# Designing a nanobody against BolA

An arginine on a helix of the cell division protein BolA offers a binder both a positive charge and a long hydrocarbon stem to lean against. Beside that helix lie strands whose side chains and backbone supply further partners. Our binder is a nanobody, and we alter it step by step, comparing each variant with the incumbent, the best design so far. Every structure and binding effect described here is computed, not measured.

Target sequence: MTSEEIEQLVQDSLDLAEVRVSLEGGHASVIAVSERFADMSRVKKQQLVYGPLKPMITSGELHAVSIKTYTPVEWQRQKKLGMLS

Starting nanobody: QVQLQESGGGLVQAGGSLRLSCAASGTISSIDNMGWYRQAPGKEREFVATIYLFGSTNYADSVKGRFTISRDNAKNTVYLQMNSLKPEDTAVYYCAVDLEDGLFGPYWGQGTQVTVSS

Folding the sequences together gives this model.
Amino acid sequence: MTSEEIEQLVQDSLDLAEVRVSLEGGHASVIAVSERFADMSRVKKQQLVYGPLKPMITSGELHAVSIKTYTPVEWQRQKKLGMLS
Amino acid sequence: QVQLQESGGGLVQAGGSLRLSCAASGTISSIDNMGWYRQAPGKEREFVATIYLFGSTNYADSVKGRFTISRDNAKNTVYLQMNSLKPEDTAVYYCAVDLEDGLFGPYWGQGTQVTVSS
């Protein structure tokens, strides 16, 4: 699968403000942005985003997934920090 | 600054067992995923195993049934129990962690040598 297909899979499964995926070998790095994360535990946020991807892990298309979740405010801060570094 | 210290590597005969540990210290951020990778001379670094914050695990096909990953969140430590070792498991083993507040690209340990003799 391509990174765009993984983004679409996550977006179709979840109502998120933004999804970004980078894919390197069998490793997908996922950024998920939604106001709904403000009220979730860290474990629950991770599980929510992992769910749509689990079939790809089971099939062996992905070896591992790294998941970062942000509210829109947190994401804007993270982007600014990345630009400064 | 996060520091990762692997231990438990060494020389073992084929069929033997080793347990690797990797302790993370110095971090002010929570640790999300933890995992192990390995690199043999002349080969690319390859995925071995990962354990997610929520407890799920995944393994490379070459190690399934022989290796077990686990973590102790109170100690910020990940383990790799390696059983039924084969010469082809010989490699430098690296632990890797994702931090909640970090950018993508895990923080890597220095590596620990595992050598399996026939």

Numbering runs sequentially along each chain, not by an antibody convention. At the start, the binder's CDR1 loop meets the target's R42 and Q46, CDR2 lies along that same helix and reaches the target's H63 to V65, and CDR3 lies against the strands while also touching R42. Swaps always refer to the binder.

## Step 1: F104H

F104H is predicted to disfavor complex formation strongly. In CDR3, F104 rests against the target's S29, V30, I31, S66 and K68. Histidine keeps no stable contact, and the backbone hydrogen bond from binder G102 to target K68 goes too. This patch of sheet probably needs a more hydrophobic partner.

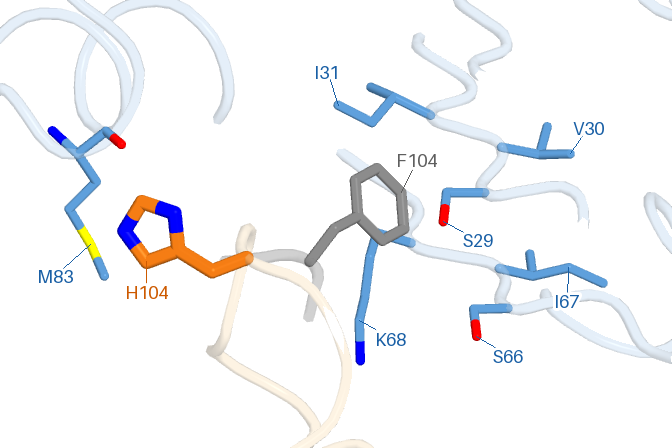
F104H near target S29, V30, I31, S66 and K68, with the old side chain gray, the new one orange and target residues blue. In every panel, a dashed line is a polar contact in that particular model; only those that persist from model to model count as bonds in the text.

## Step 2: D98A

Carrying D98A, the binder is expected to bind worse than the incumbent. D98 in CDR3 hydrogen-bonds to the target's S66, whereas alanine only grazes it. A methyl group cannot accept a hydrogen bond, which plausibly explains the loss.

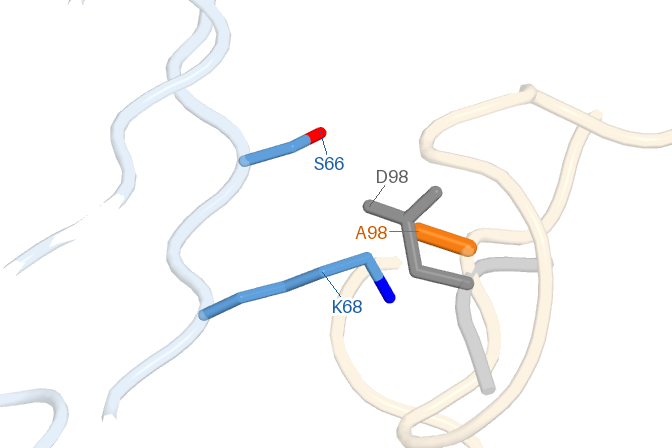
D98A with target S66 and K68.

## Step 3: D32P

The prediction for D32P is sharply reduced affinity. D32 in CDR1 forms a salt bridge with the target's R42 and a hydrogen bond with Q46. With proline, the complex cannot be modelled with confidence. Losing the charge is a likely cause, though proline also constrains the backbone.

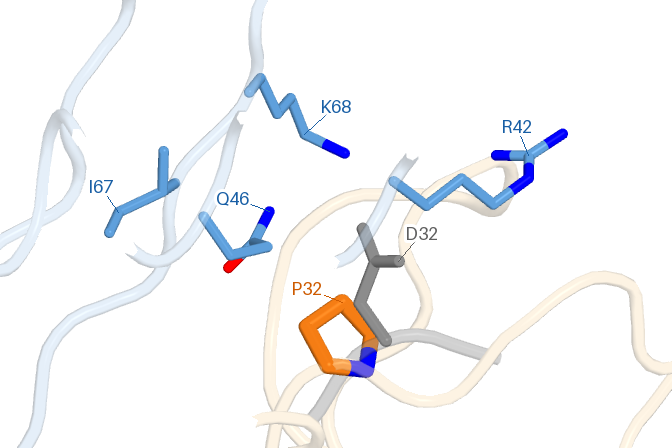
D32P with target R42, Q46, I67 and K68.

## Step 4: I31L and L53Y

It would seem that I31L with L53Y leaves predicted affinity lower. Binder residue 31 in CDR1 keeps its backbone hydrogen bond to target R42, and Y53 in CDR2 lies against target R42 and V43, as leucine does. These unchanged contacts do not explain the decline, and neither swap can be blamed alone.

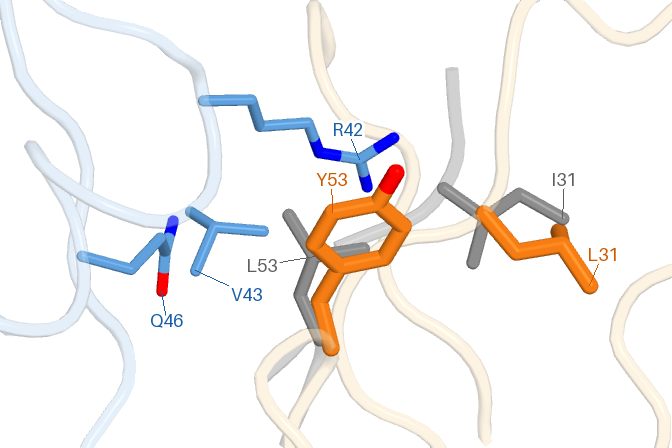
I31L and L53Y with target R42, V43 and Q46.

## Step 5: I31R and D101S

Together, I31R and D101S make the binder bind worse in the model. Binder R31 loses the backbone hydrogen bond to target R42, and G102 loses its bond to target K68. In CDR3, S101 brushes target Q78, where aspartate has no lasting partner. Binder S30 and D32 gain some packing against target R42 and Q46, respectively. Added positive charge near R42 may hurt, but the swaps are not separated.

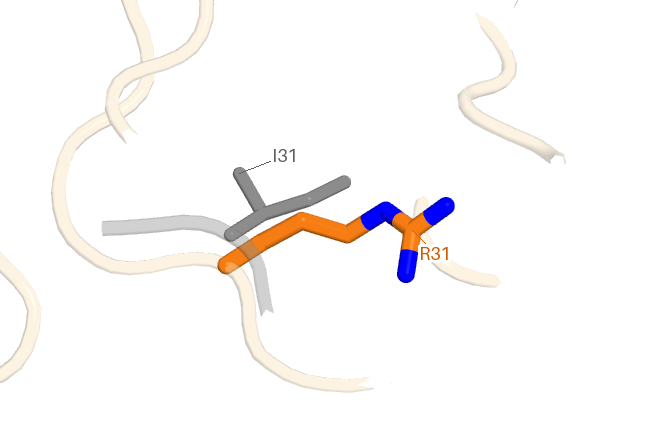
I31R, with no target residue near enough to draw.

## Step 6: T50G

T50G is predicted to disfavor complex formation. T50 in CDR2 sits against the target's A64, and glycine has no side chain to maintain that contact. Even a small patch of packing appears to contribute.

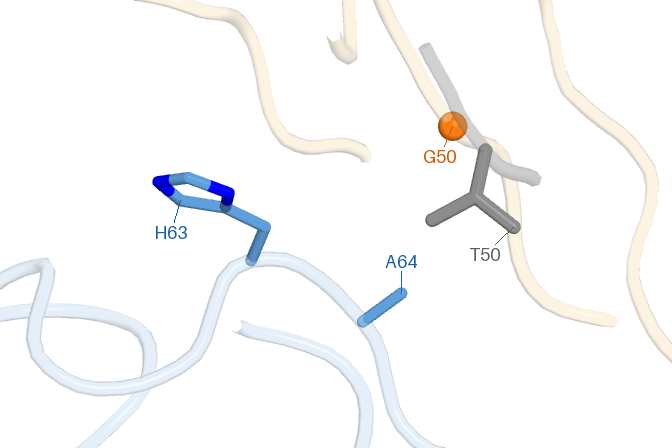
T50G with target H63 and A64.

## Step 7: Y52W and L53K

With Y52W and L53K, the binder is expected to bind far worse than the incumbent. In CDR2, Y52 nestles against target Y50 and V65 and hydrogen-bonds to the V65 backbone, while L53 covers target R42 and V43. The variant finds no reliable placement. Tryptophan's bulk, lysine's charge beside R42, or both could be responsible.

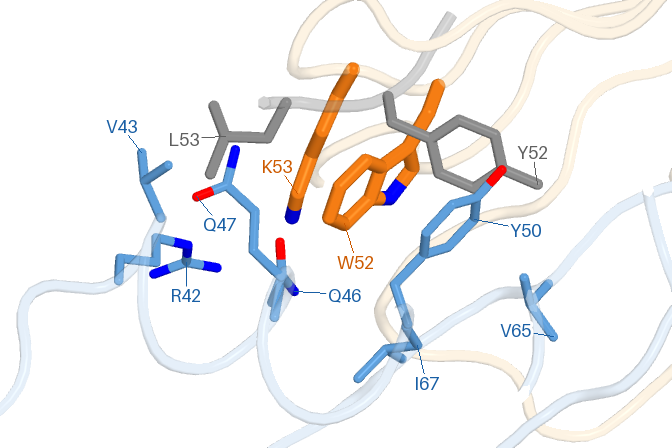
Y52W and L53K with target R42, V43, Y50 and V65.

## Step 8: D32R

D32R is computed to be strongly affinity-reducing. The aspartate's links to target R42 and Q46 give way to an uncertain binding arrangement. Arginine would set like charges face to face, and together with the proline result this suggests that the acid itself matters.

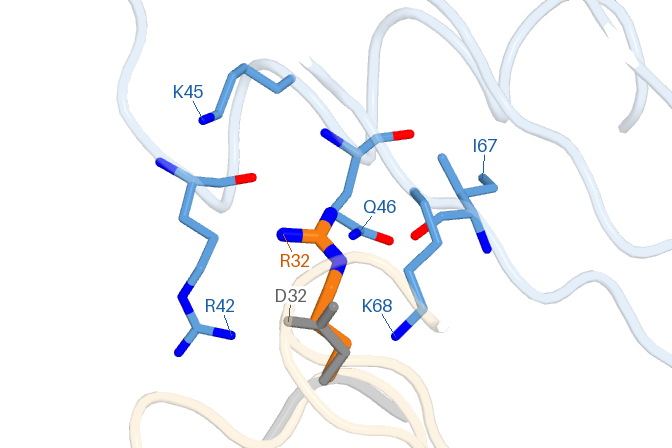
D32R laid onto the earlier design's pose, with target R42, K45 and Q46.

## Step 9: N58Q and D98F

N58Q with D98F appears to leave predicted affinity lower. N58 in CDR2 touches target I57 and hydrogen-bonds to the H63 backbone. Glutamine keeps both, adding packing against H63 and a bond to the target's L62 backbone. F98 lies against target H27 and S66 but cannot hydrogen-bond to the serine. That loss echoes D98A, although the pair prevents a firm attribution. More contacts need not mean a better design.

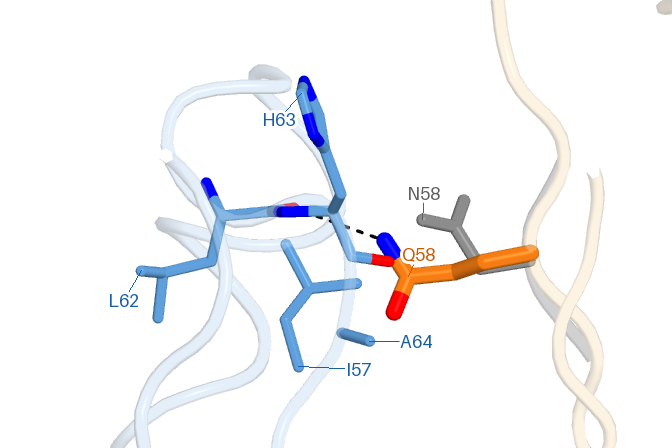
N58Q with target I57, L62, H63 and A64.

## Step 10: Y52N

Y52N makes the binder bind far worse in the model. The tyrosine's contacts with target Y50 and V65 are replaced by no dependable pose at all. Asparagine can hydrogen-bond, but it probably lacks the reach and ring surface to fill this space.

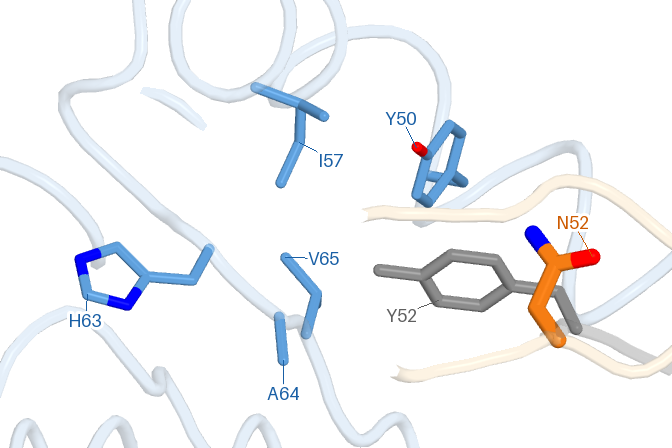
Y52N with target Y50, H63, A64 and V65.

## Step 11: I31P and F54W

I31P with F54W is predicted to favor complex formation. In CDR2, W54 lies across target Q46, Q47 and Y50, as phenylalanine does, but offers a broader ring. Binder P31 only skims target R42, and neighboring S30 takes up a backbone hydrogen bond to it. The larger ring may cover the helix better, though neither swap is isolated. Both carry forward in the new incumbent.

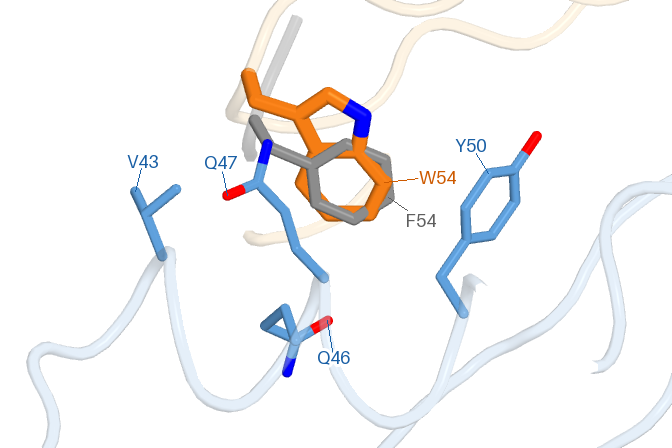
F54W with target V43, Q46, Q47 and Y50.

## Step 12: N33G

Carrying N33G, the binder is expected to bind worse than the incumbent. N33 in CDR1 hydrogen-bonds to the backbone of target V65. Glycine drops that bond, and binder T50 loses hold of target A64. New packing by binder D32 against target Q46, and by D98 against target S66, apparently does not compensate.

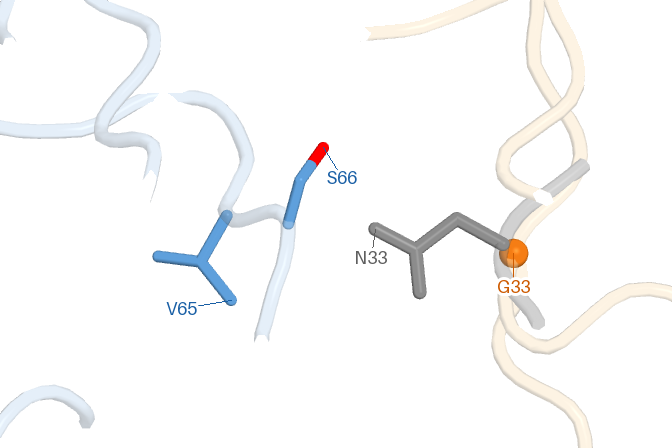
N33G with target V65 and S66.

## Step 13: F104I

F104I is computed to be affinity-enhancing. Isoleucine meets the same target residues as phenylalanine: S29, V30, I31, S66 and K68. Elsewhere, binder S30 adds a hydrogen bond to target R42, D98 settles against target S66, and P106 against target H27. Set beside histidine, this suggests that hydrophobicity matters more than a ring, and that a compact side chain lets CDR3 seat better. F104I joins the incumbent.

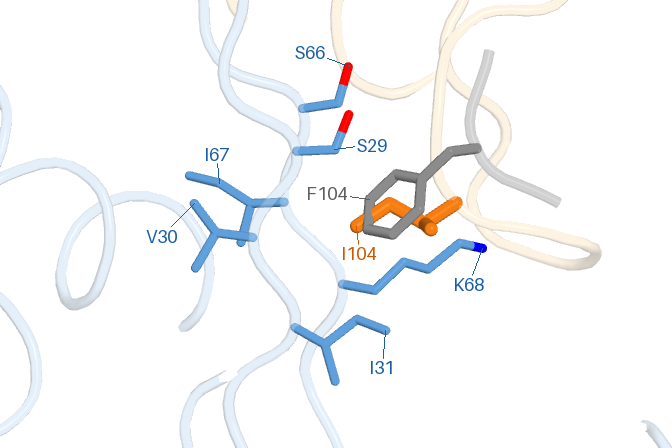
F104I with target S29, V30, I31, S66 and K68.

## Step 14: D98T

D98T would seem to leave predicted affinity lower. Aspartate now both hydrogen-bonds to and rests against target S66, which threonine scarcely reaches. The incumbent's hydrogen bonds from S30 and the P31 backbone to target R42 also vanish, as does one from framework Y37 to target H27. Polarity alone seems insufficient here, since no replacement tried keeps the bond to S66.

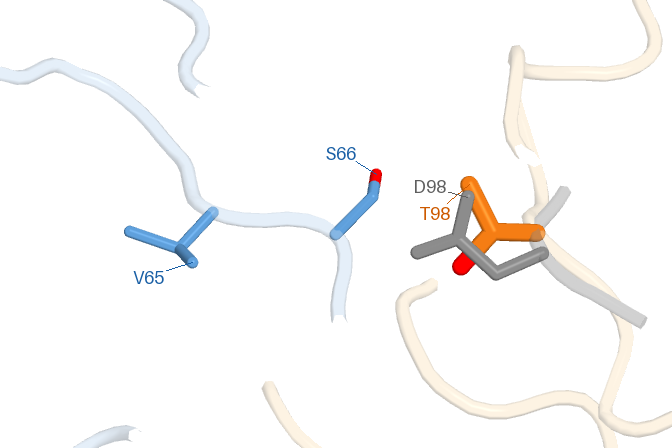
D98T with target V65 and S66.

## Step 15: D32K and T50E

D32K and T50E together make the binder bind far worse in the model. Before the swaps, D32 pairs with target R42 and leans on Q46, while T50 touches target A64. Afterward, no trustworthy complex emerges. Lysine repeats the charge reversal of D32R, but glutamate beside a nonpolar alanine may add its own cost.

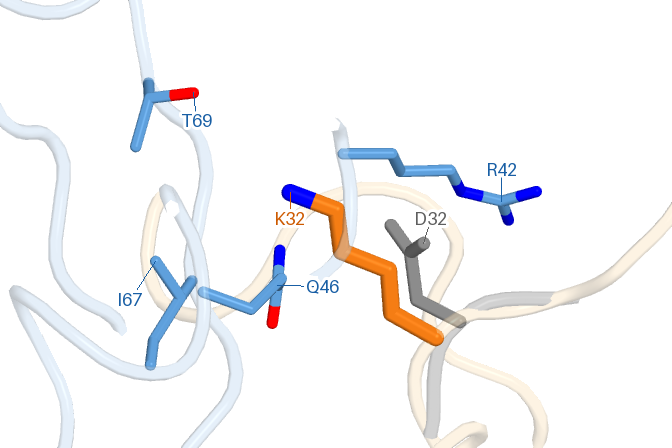
D32K laid onto the earlier design's pose, with target R42, Q46, I67 and T69.

## Step 16: L99I

L99I is predicted to leave complex formation essentially unaffected. Both versions of this CDR3 residue hydrogen-bond to target K68 through their backbone, so a conservative side-chain swap plausibly matters little. The incumbent keeps leucine.

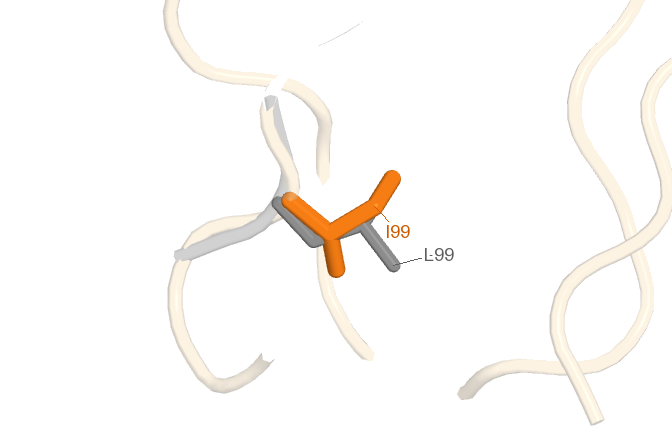
L99I, with no target residue close enough to show.

## Step 17: L53F

With L53F, the binder is expected to bind far worse than the incumbent. Phenylalanine retains leucine's contacts with target R42 and V43 and extends to Q46, but binder S30 loses a hydrogen bond to R42. A rigid ring may crowd this spot. That would also fit the earlier pair containing L53Y, though the contacts hardly explain so large a drop.

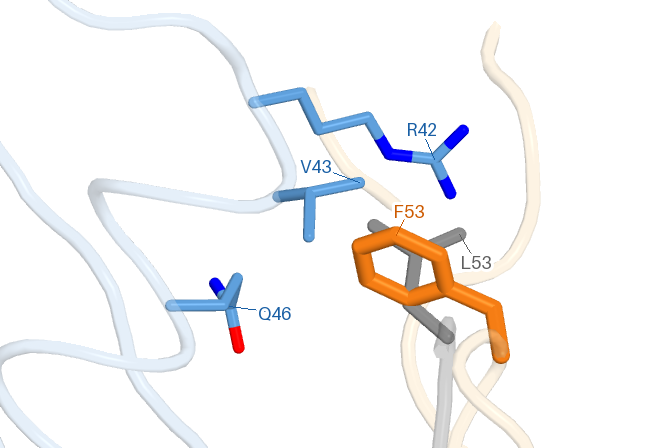
L53F with target R42, V43 and Q46.

## Step 18: P31L

The prediction for P31L is enhanced affinity. Leucine keeps the backbone hydrogen bond that proline makes to target R42 in the incumbent. Binder S30 gives up its bonds to R42, while D32 and N33 each gain one to target Q46. Releasing proline's constraint may let CDR1 settle more favorably. P31L joins the incumbent, and its success casts suspicion on L53Y in step 4, although the background differs.

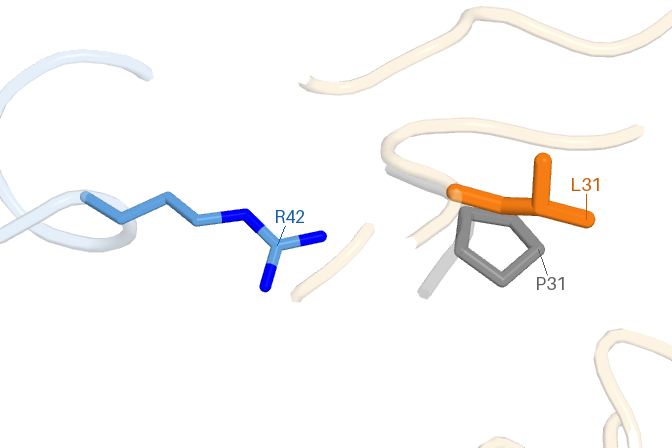
P31L with target R42.

## Step 19: D101L

D101L appears to leave predicted affinity about where it was. Aspartate and leucine alike make only glancing contact with target K68, and binder I104 loses a contact with target I67 at no evident cost. Position 101 seems peripheral, and the incumbent keeps aspartate.

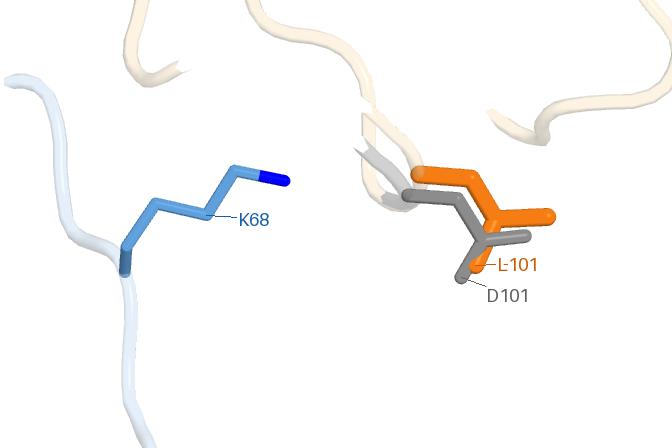
D101L with target K68.

## The resulting design

The best design overall is the incumbent from step 18. It differs from the start by I31L, F54W and F104I, and is predicted to bind far better, with a confidently modelled interface.

Final sequence: QVQLQESGGGLVQAGGSLRLSCAASGTISSLDNMGWYRQAPGKEREFVATIYLWGSTNYADSVKGRFTISRDNAKNTVYLQMNSLKPEDTAVYYCAVDLEDGLIGPYWGQGTQVTVSS

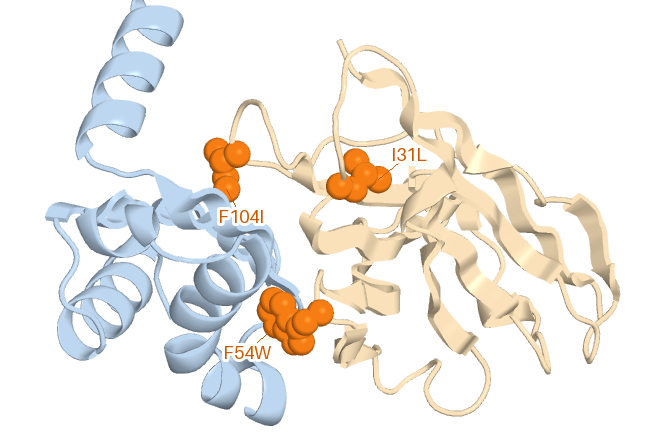
The final complex, with the target pale blue, the binder pale orange and side chains that differ from the start as orange spheres.

## What BolA wants from a binder

At the helix, the predictions favor negative charge facing the target's R42. Binder D32 and E100 both form salt bridges there, although only D32 is tested, and every variant placing proline or a positive charge at 32 fares much worse. Leucine is preferred to proline at binder position 31. CDR2 wants closely fitted shapes: tyrosine at 52 against target Y50 and V65, leucine rather than a ring at 53 against target R42 and V43, and a broad aromatic at 54 across target Q46, Q47 and Y50. Tryptophan's advantage at 54 remains unseparated from its companion swap.

At the strands, the predictions favor a compact hydrophobic side chain at binder position 104, with isoleucine ahead of phenylalanine and histidine far behind. They also favor keeping binder D98 for target S66, N33 for the target's V65 backbone and T50 for target A64. Binder positions 99 and 101 tolerate the single swaps tried. The changes to avoid are those that strip these small side chains, reverse the charge facing R42, or add bulk merely to touch more of the target.